Biochemist: The target is a putative pre-16S rRNA nuclease: MNQPAAPAPPGRTTEDQQDFRDITEGRLIGIDAGTKTLGLALSDVRRTIASPLETIRRTKFTADATRLLSLVAEHNVTGLVLGLPRNLDGTEGPRAQATRALARNLNKLSPLPILLWDERLTTAEAQRMLIDADQTRKRRAEVIDKLAATIILQSALDRLNKPA

The starting minibinder is: MSLYEKLKKETAKKVLKMVDEKKSIEEFIEKQRKLIEEIKKYYEEGKLTKKEARDLLKFYYAVAASFMNSEAAEKLKEVAREVLEELER

Predicted structure:
Amino acid sequence: MNQPAAPAPPGRTTEDQQDFRDITEGRLIGIDAGTKTLGLALSDVRRTIASPLETIRRTKFTADATRLLSLVAEHNVTGLVLGLPRNLDGTEGPRAQATRALARNLNKLSPLPILLWDERLTTAEAQRMLIDADQTRKRRAEVIDKLAATIILQSALDRLNKPA
Amino acid sequence: MSLYEKLKKETAKKVLKMVDEKKSIEEFIEKQRKLIEEIKKYYEEGKLTKKEARDLLKFYYAVAASFMNSEAAEKLKEVAREVLEELER
Repeated sequence: MNQPAAPAPPGRTTEDQQDFRDITEGRLIGIDAGTKTLGLALSDVRRTIASPLETIRRTKFTADATRLLSLVAEHNVTGLVLGLPRNLDGTEGPRAQATRALARNLNKLSPLPILLWDERLTTAEAQRMLIDADQTRKRRAEVIDKLAATIILQSALDRLNKPA
Repeated sequence: MSLYEKLKKETAKKVLKMVDEKKSIEEFIEKQRKLIEEIKKYYEEGKLTKKEARDLLKFYYAVAASFMNSEAAEKLKEVAREVLEELER
């Protein structure tokens, strides 16, 4: 007789880095969610330094999430940092709404806590500088997505490692 | 403008220039290693604070690693981690 495994508890999404720190420790994946790609970065266990990991080319949520969760398992990841692309005035547009929808959908599939991280100024500047350097290179666009994810994750790691 | 601010603004430009030079992966890693050691030297000379040196080193690594394969990025990360640990002392 095969009993189904107990369903995993739903994940949580927070914007409060202290709540996130209190829930989880260990490796994190940072995510830069674009319309066509998910840029991924990975932290070390002590949350000191972020590294580029992978760019997922988006097709549909189920396929995208399956790849993401396989990387979570492979690297023993204990939480996600998802960049929240607010407008410069602090309001949220369609990109931010789509990001929040992604977080809600991931919470239905996984117990991983998610930290939403405001990326308004530093990530956009770095991306613009790199995009301006190469108008003809699709591979460099994928690198730019990984760089954005790495900067998002590193910014969060730096804050998570400061005393409350 | 502080030395830290100047170096941060120059980071992406330096890395992109090195990528465009079409050097071997080993030459690219060696150039990034030298930049990491330069940051350490500025800190040892008192020209950067500990926080500035650590922050700049992480930023340099993030930019450089984005143009490497994962094996090369891991090797450079070990160099960066060693310097970060030395800066804690």

Structural biologist: All the structures and binding outcomes here are predicted rather than measured.

Biochemist: What does Lys77Leu do in the binder's fourth helix?

Structural biologist: Lys77 rests against target Ile49. The modelled interaction gets stronger, and this mutant becomes the parent sequence. Leucine keeps that contact, and probably suits a nonpolar partner better than charged lysine does.

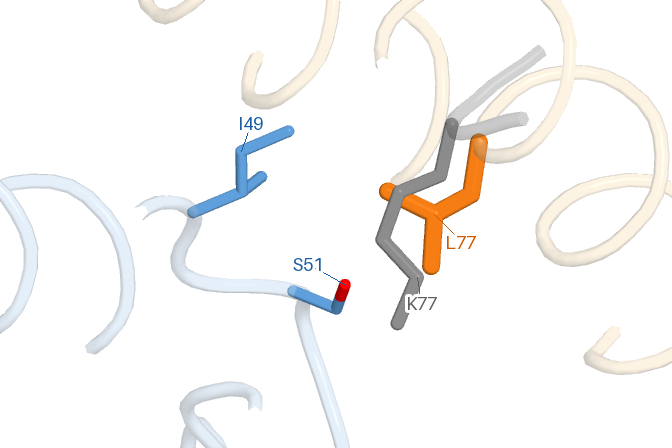
Lys77Leu near target Ile49 and Ser51, with the old side chain gray, the new one orange and target residues blue. Dashes in these pictures mark polar contacts in a single prediction; only those that persist from model to model count as bonds in the text.

Biochemist: What about Lys58Pro with Phe67Leu, in helix 3?

Structural biologist: Lys58 touches target Gln154 and forms a salt bridge with Asp158, while Phe67 meets target Arg139 and Val143. The pair is expected to reduce affinity sharply and is dropped. The bridge and the Arg139 contact disappear, and proline may distort the helix, but either change could be responsible.

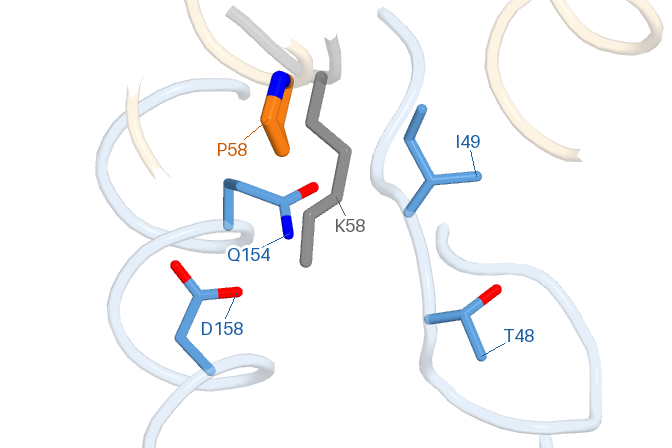
Lys58Pro beside target Thr48, Ile49, Gln154 and Asp158.

Biochemist: And Phe59Leu with Ser66Arg, in the same helix?

Structural biologist: Phe59 lies against target Met129, and Ser66 grazes target Pro52, Val143, Lys146 and Leu147. The modelled interaction gets much weaker, so the parent sequence stays. This mutant cannot be placed reliably on the target, leaving crowding by arginine only a guess.

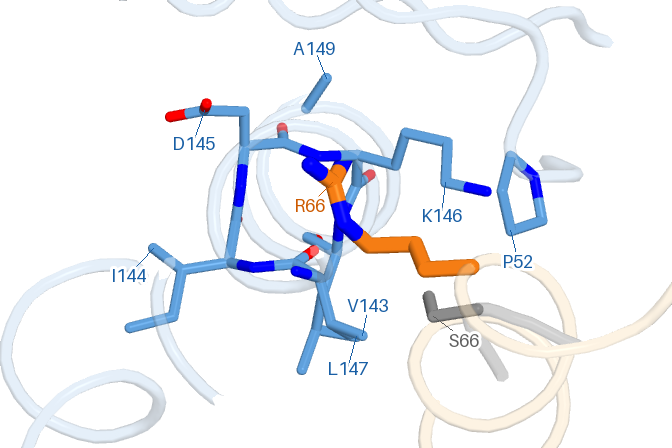
Ser66Arg laid onto the parent sequence's pose, near target Pro52, Val143, Lys146 and Leu147.

Biochemist: How do Ala12Pro and Leu16Ile fare in helix 1?

Structural biologist: Ala12 contacts target Met129, and Leu16 contacts target Ala133 and Gln135. Together the changes are expected to enhance affinity, and both are kept. Pro12 only brushes Met129 and Ile16 retains just Gln135, so the contacts don't explain the gain.

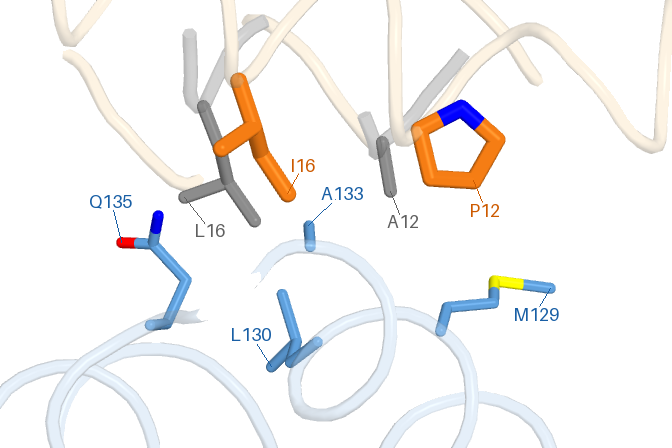
Ala12Pro and Leu16Ile with target Met129, Leu130, Ala133 and Gln135.

Biochemist: What happens with Asp55Asn and Lys58Arg?

Structural biologist: Both sit in helix 3 near target Asp158, a like charge for Asp55 and a bridging partner for Lys58. Predicted affinity falls steeply, and neither is kept. Asn55 removes the like charge, while Arg58 keeps lysine's contacts and adds a hydrogen bond to the backbone of target Thr48. That looks favorable, so the loss is unexplained.

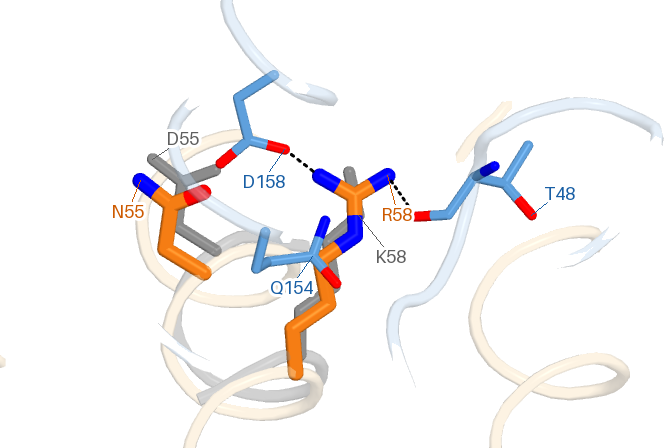
Asp55Asn and Lys58Arg near target Thr48, Gln154 and Asp158.

Biochemist: And Ala73Val with Ala80Leu, in helix 4?

Structural biologist: Neither alanine touches the target consistently. The modelled interaction strengthens, and both changes join the parent sequence. Val73 skims target Ser51, and Leu80 settles against target Ile49. Binder Pro12 and Ile16 also reach target Leu130, with Ile16 trading Gln135 for Asp134. Covering Ile49 more fully may help, though the pair shares the credit.

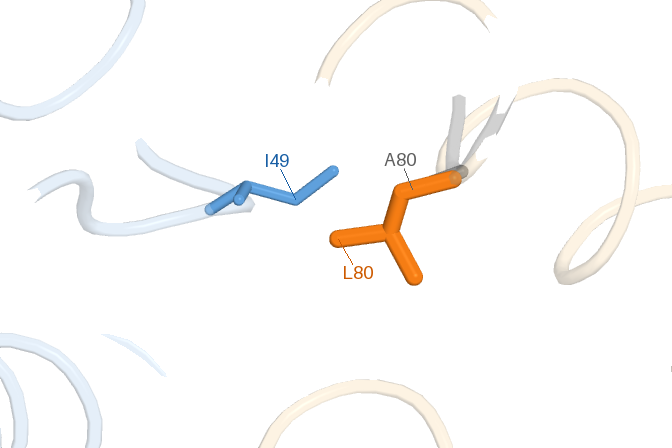
Ala80Leu beside target Ile49.

Biochemist: What about Lys9Gln with Leu80Lys?

Structural biologist: Lys9, in helix 1, hardly reaches target Met129, while Leu80 covers target Ile49. This mutant is expected to reduce affinity greatly and is set aside. Gln9 remains peripheral, Lys80 only grazes target Ile49 and Gln154, and binder Ile16 loses target Leu130 and Asp134. Lost nonpolar packing is a plausible cause.

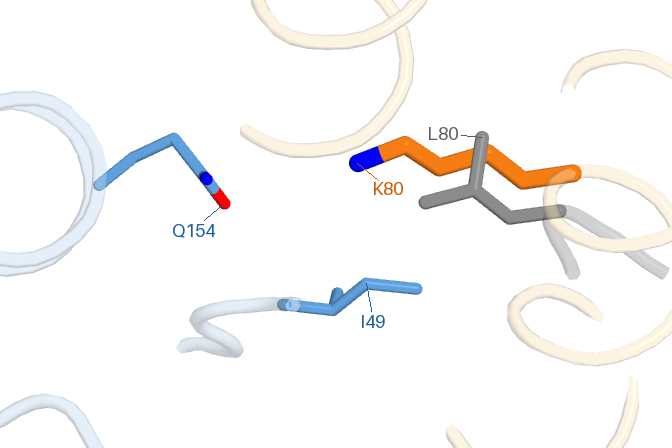
Leu80Lys with target Ile49 and Gln154.

Biochemist: What does Tyr61Asn do?

Structural biologist: From helix 3, Tyr61 lies against target Ile49 and Ser51, hydrogen bonding to the serine. The modelled interaction becomes far weaker, so tyrosine stays. Asparagine makes only glancing contacts there and loses the bond, probably because it is too short to replace the ring.

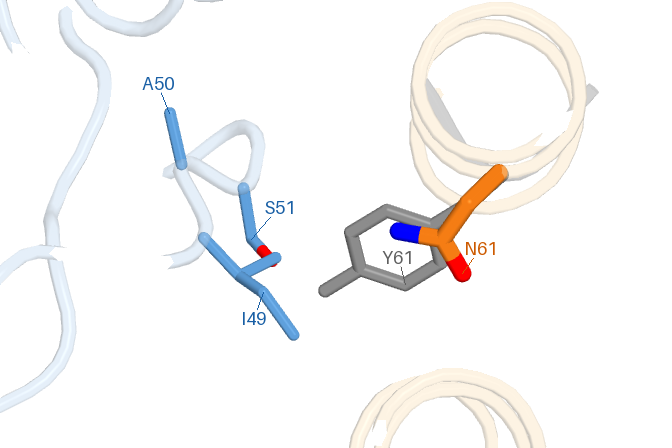
Tyr61Asn near target Ile49, Ala50 and Ser51.

Biochemist: And Phe59Ile?

Structural biologist: Phe59 leans on target Met129. A large drop in affinity is predicted, and the change is rejected. Isoleucine scarcely reaches Met129, and binder Pro12 loses target Leu130. Being nonpolar seems insufficient without the ring's size and shape.

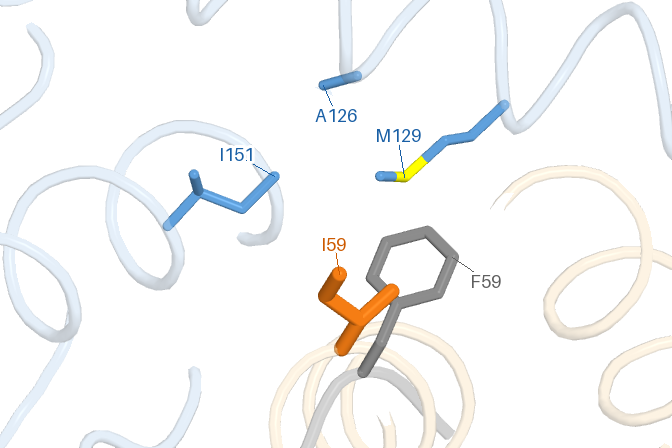
Phe59Ile among target Ala126, Met129 and Ile151.

Biochemist: How about Leu77Ile with Arg81Asn, in helix 4?

Structural biologist: Leu77 touches target Ile49, and Arg81 forms a salt bridge with target Asp44. The modelled interaction gets weaker, so the parent sequence stands. Ile77 still meets Ile49, but Asn81 loses the bridge and only brushes Ile49. Reduced contact could matter, as could the lower helix preference of both new residues.

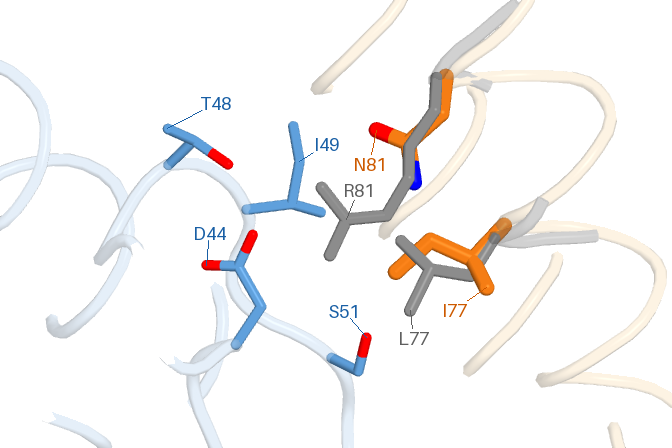
Leu77Ile and Arg81Asn with target Asp44, Thr48, Ile49 and Ser51.

Biochemist: What comes of Phe59Glu?

Structural biologist: This replaces the ring resting on target Met129. It is expected to reduce affinity substantially, and phenylalanine remains. Glutamate hydrogen bonds to target Gln127, but binder helix 1 loses contacts with target Met129, Leu130 and Ala133. A polar bond apparently cannot repay the lost packing.

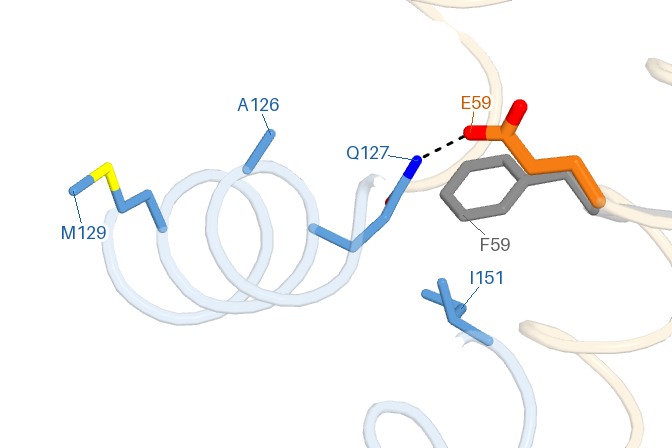
Phe59Glu near target Ala126, Gln127, Met129 and Ile151.

Biochemist: And Arg81His?

Structural biologist: Arg81 pairs with target Asp44. Predicted affinity is essentially unchanged, and the parent sequence keeps arginine. Histidine gives up the bridge but lies against target Ile49, as binder Lys58 now does, which may compensate.

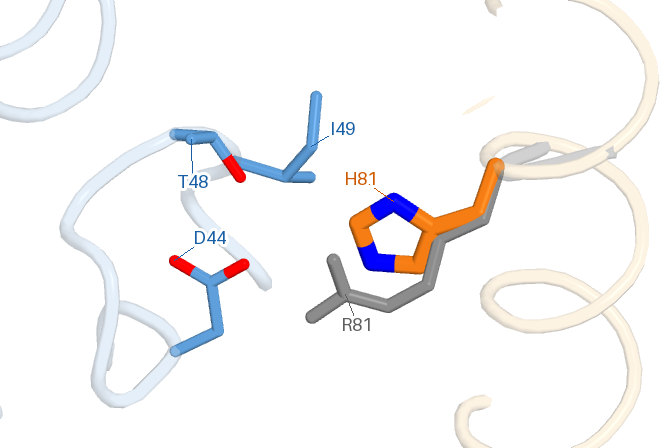
Arg81His beside target Asp44, Thr48 and Ile49.

Biochemist: What about Pro12Ala with Arg81Leu?

Structural biologist: Pro12 sits against target Met129 and Leu130, and Arg81 bridges to target Asp44. The modelled interaction weakens, so neither change carries forward. Ala12 has no stable contact, Leu81 only skims target Ile49, and binder Leu84 loses Ile49. Losses at either site could account for it.

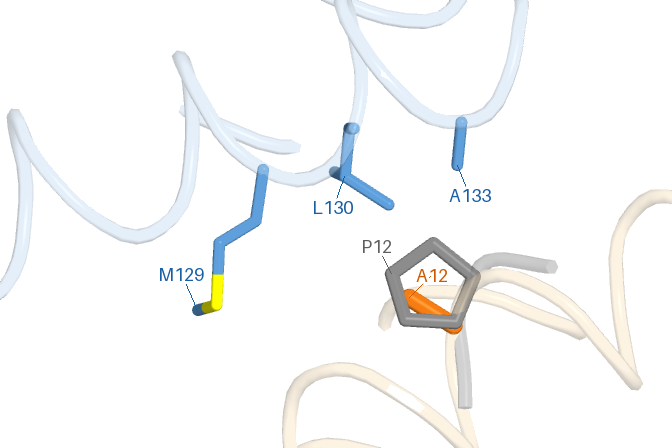
Pro12Ala with target Met129, Leu130 and Ala133.

Biochemist: What does Leu80Lys do alone?

Structural biologist: Leu80 rests on target Ile49. The change is expected to reduce affinity markedly, so leucine stays. Lysine still contacts Ile49, suggesting that contact is not enough and a charged side chain suits this spot poorly.

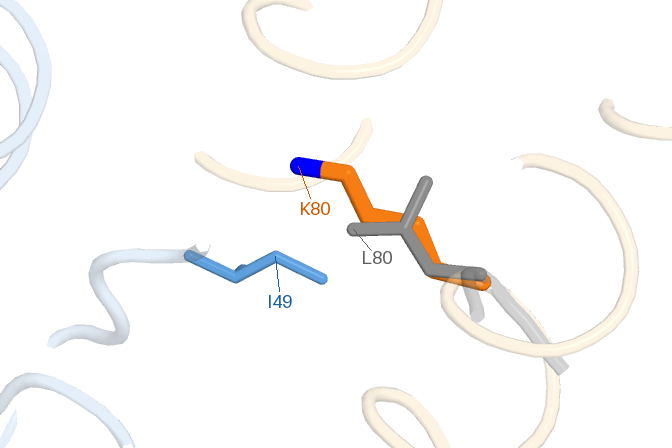
Leu80Lys beside target Ile49.

Biochemist: And Asp20Phe with Met68Trp?

Structural biologist: Asp20, in helix 1, forms a salt bridge with target Arg140, while Met68, in a loop, grazes target Lys146. The modelled interaction gets much weaker, and both are discarded. Phe20 meets target Gln135 and Arg139 instead, Trp68 stays marginal, and binder Ser66 loses a backbone hydrogen bond with Lys146. The lost polar contacts may outweigh the new packing.

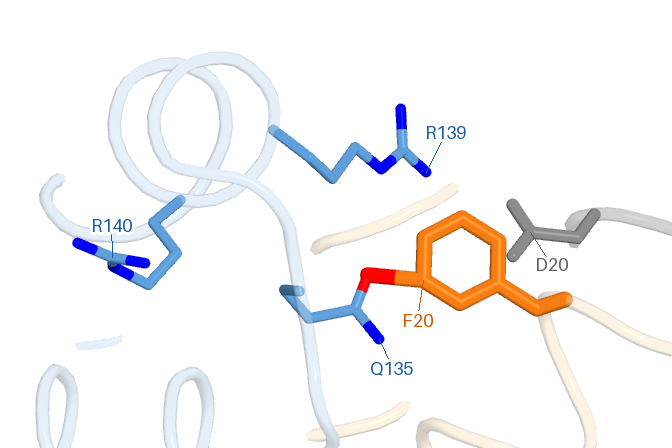
Asp20Phe near target Gln135, Arg139 and Arg140.

Biochemist: Which design comes out best?

Structural biologist: The one carrying Ala12Pro, Leu16Ile, Ala73Val, Lys77Leu and Ala80Leu has a confidently modelled interface and is predicted to bind far more strongly than the start. Its sequence is: MSLYEKLKKETPKKVIKMVDEKKSIEEFIEKQRKLIEEIKKYYEEGKLTKKEARDLLKFYYAVAASFMNSEAVEKLLEVLREVLEELER

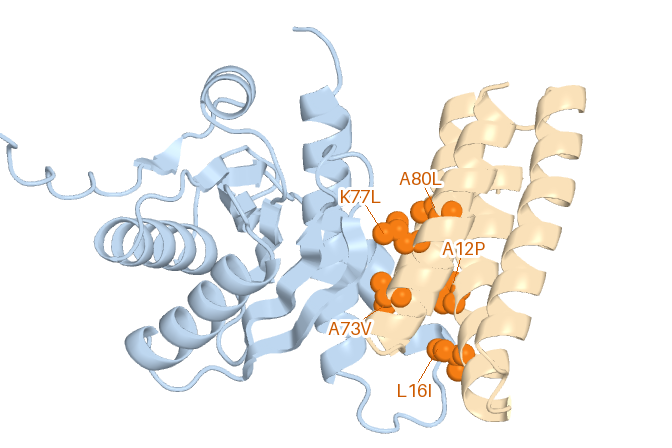
The final complex, with the target pale blue, the binder pale orange and side chains that differ from the start as orange spheres.

Biochemist: So what does this target want from a binder?

Structural biologist: The predictions favor nonpolar cover around target Ile49, supplied by binder Leu77, Leu80 and Leu84, along with Tyr61, which also hydrogen bonds to target Ser51. They favor an aromatic ring at binder position 59 against target Met129, with Pro12 and Ile16 together near target Leu130.

Binder Asp20, Lys58 and Arg81 offer opposite charges to target Arg140, Asp158 and Asp44, respectively. Histidine serves about as well at 81, and the value of the other two bridges is never isolated.

The predictions disfavor lysine at binder positions 77 and 80, and smaller replacements for the rings at 59 and 61. Proline at 58 and arginine at 66 also look risky, although each appears only alongside another change.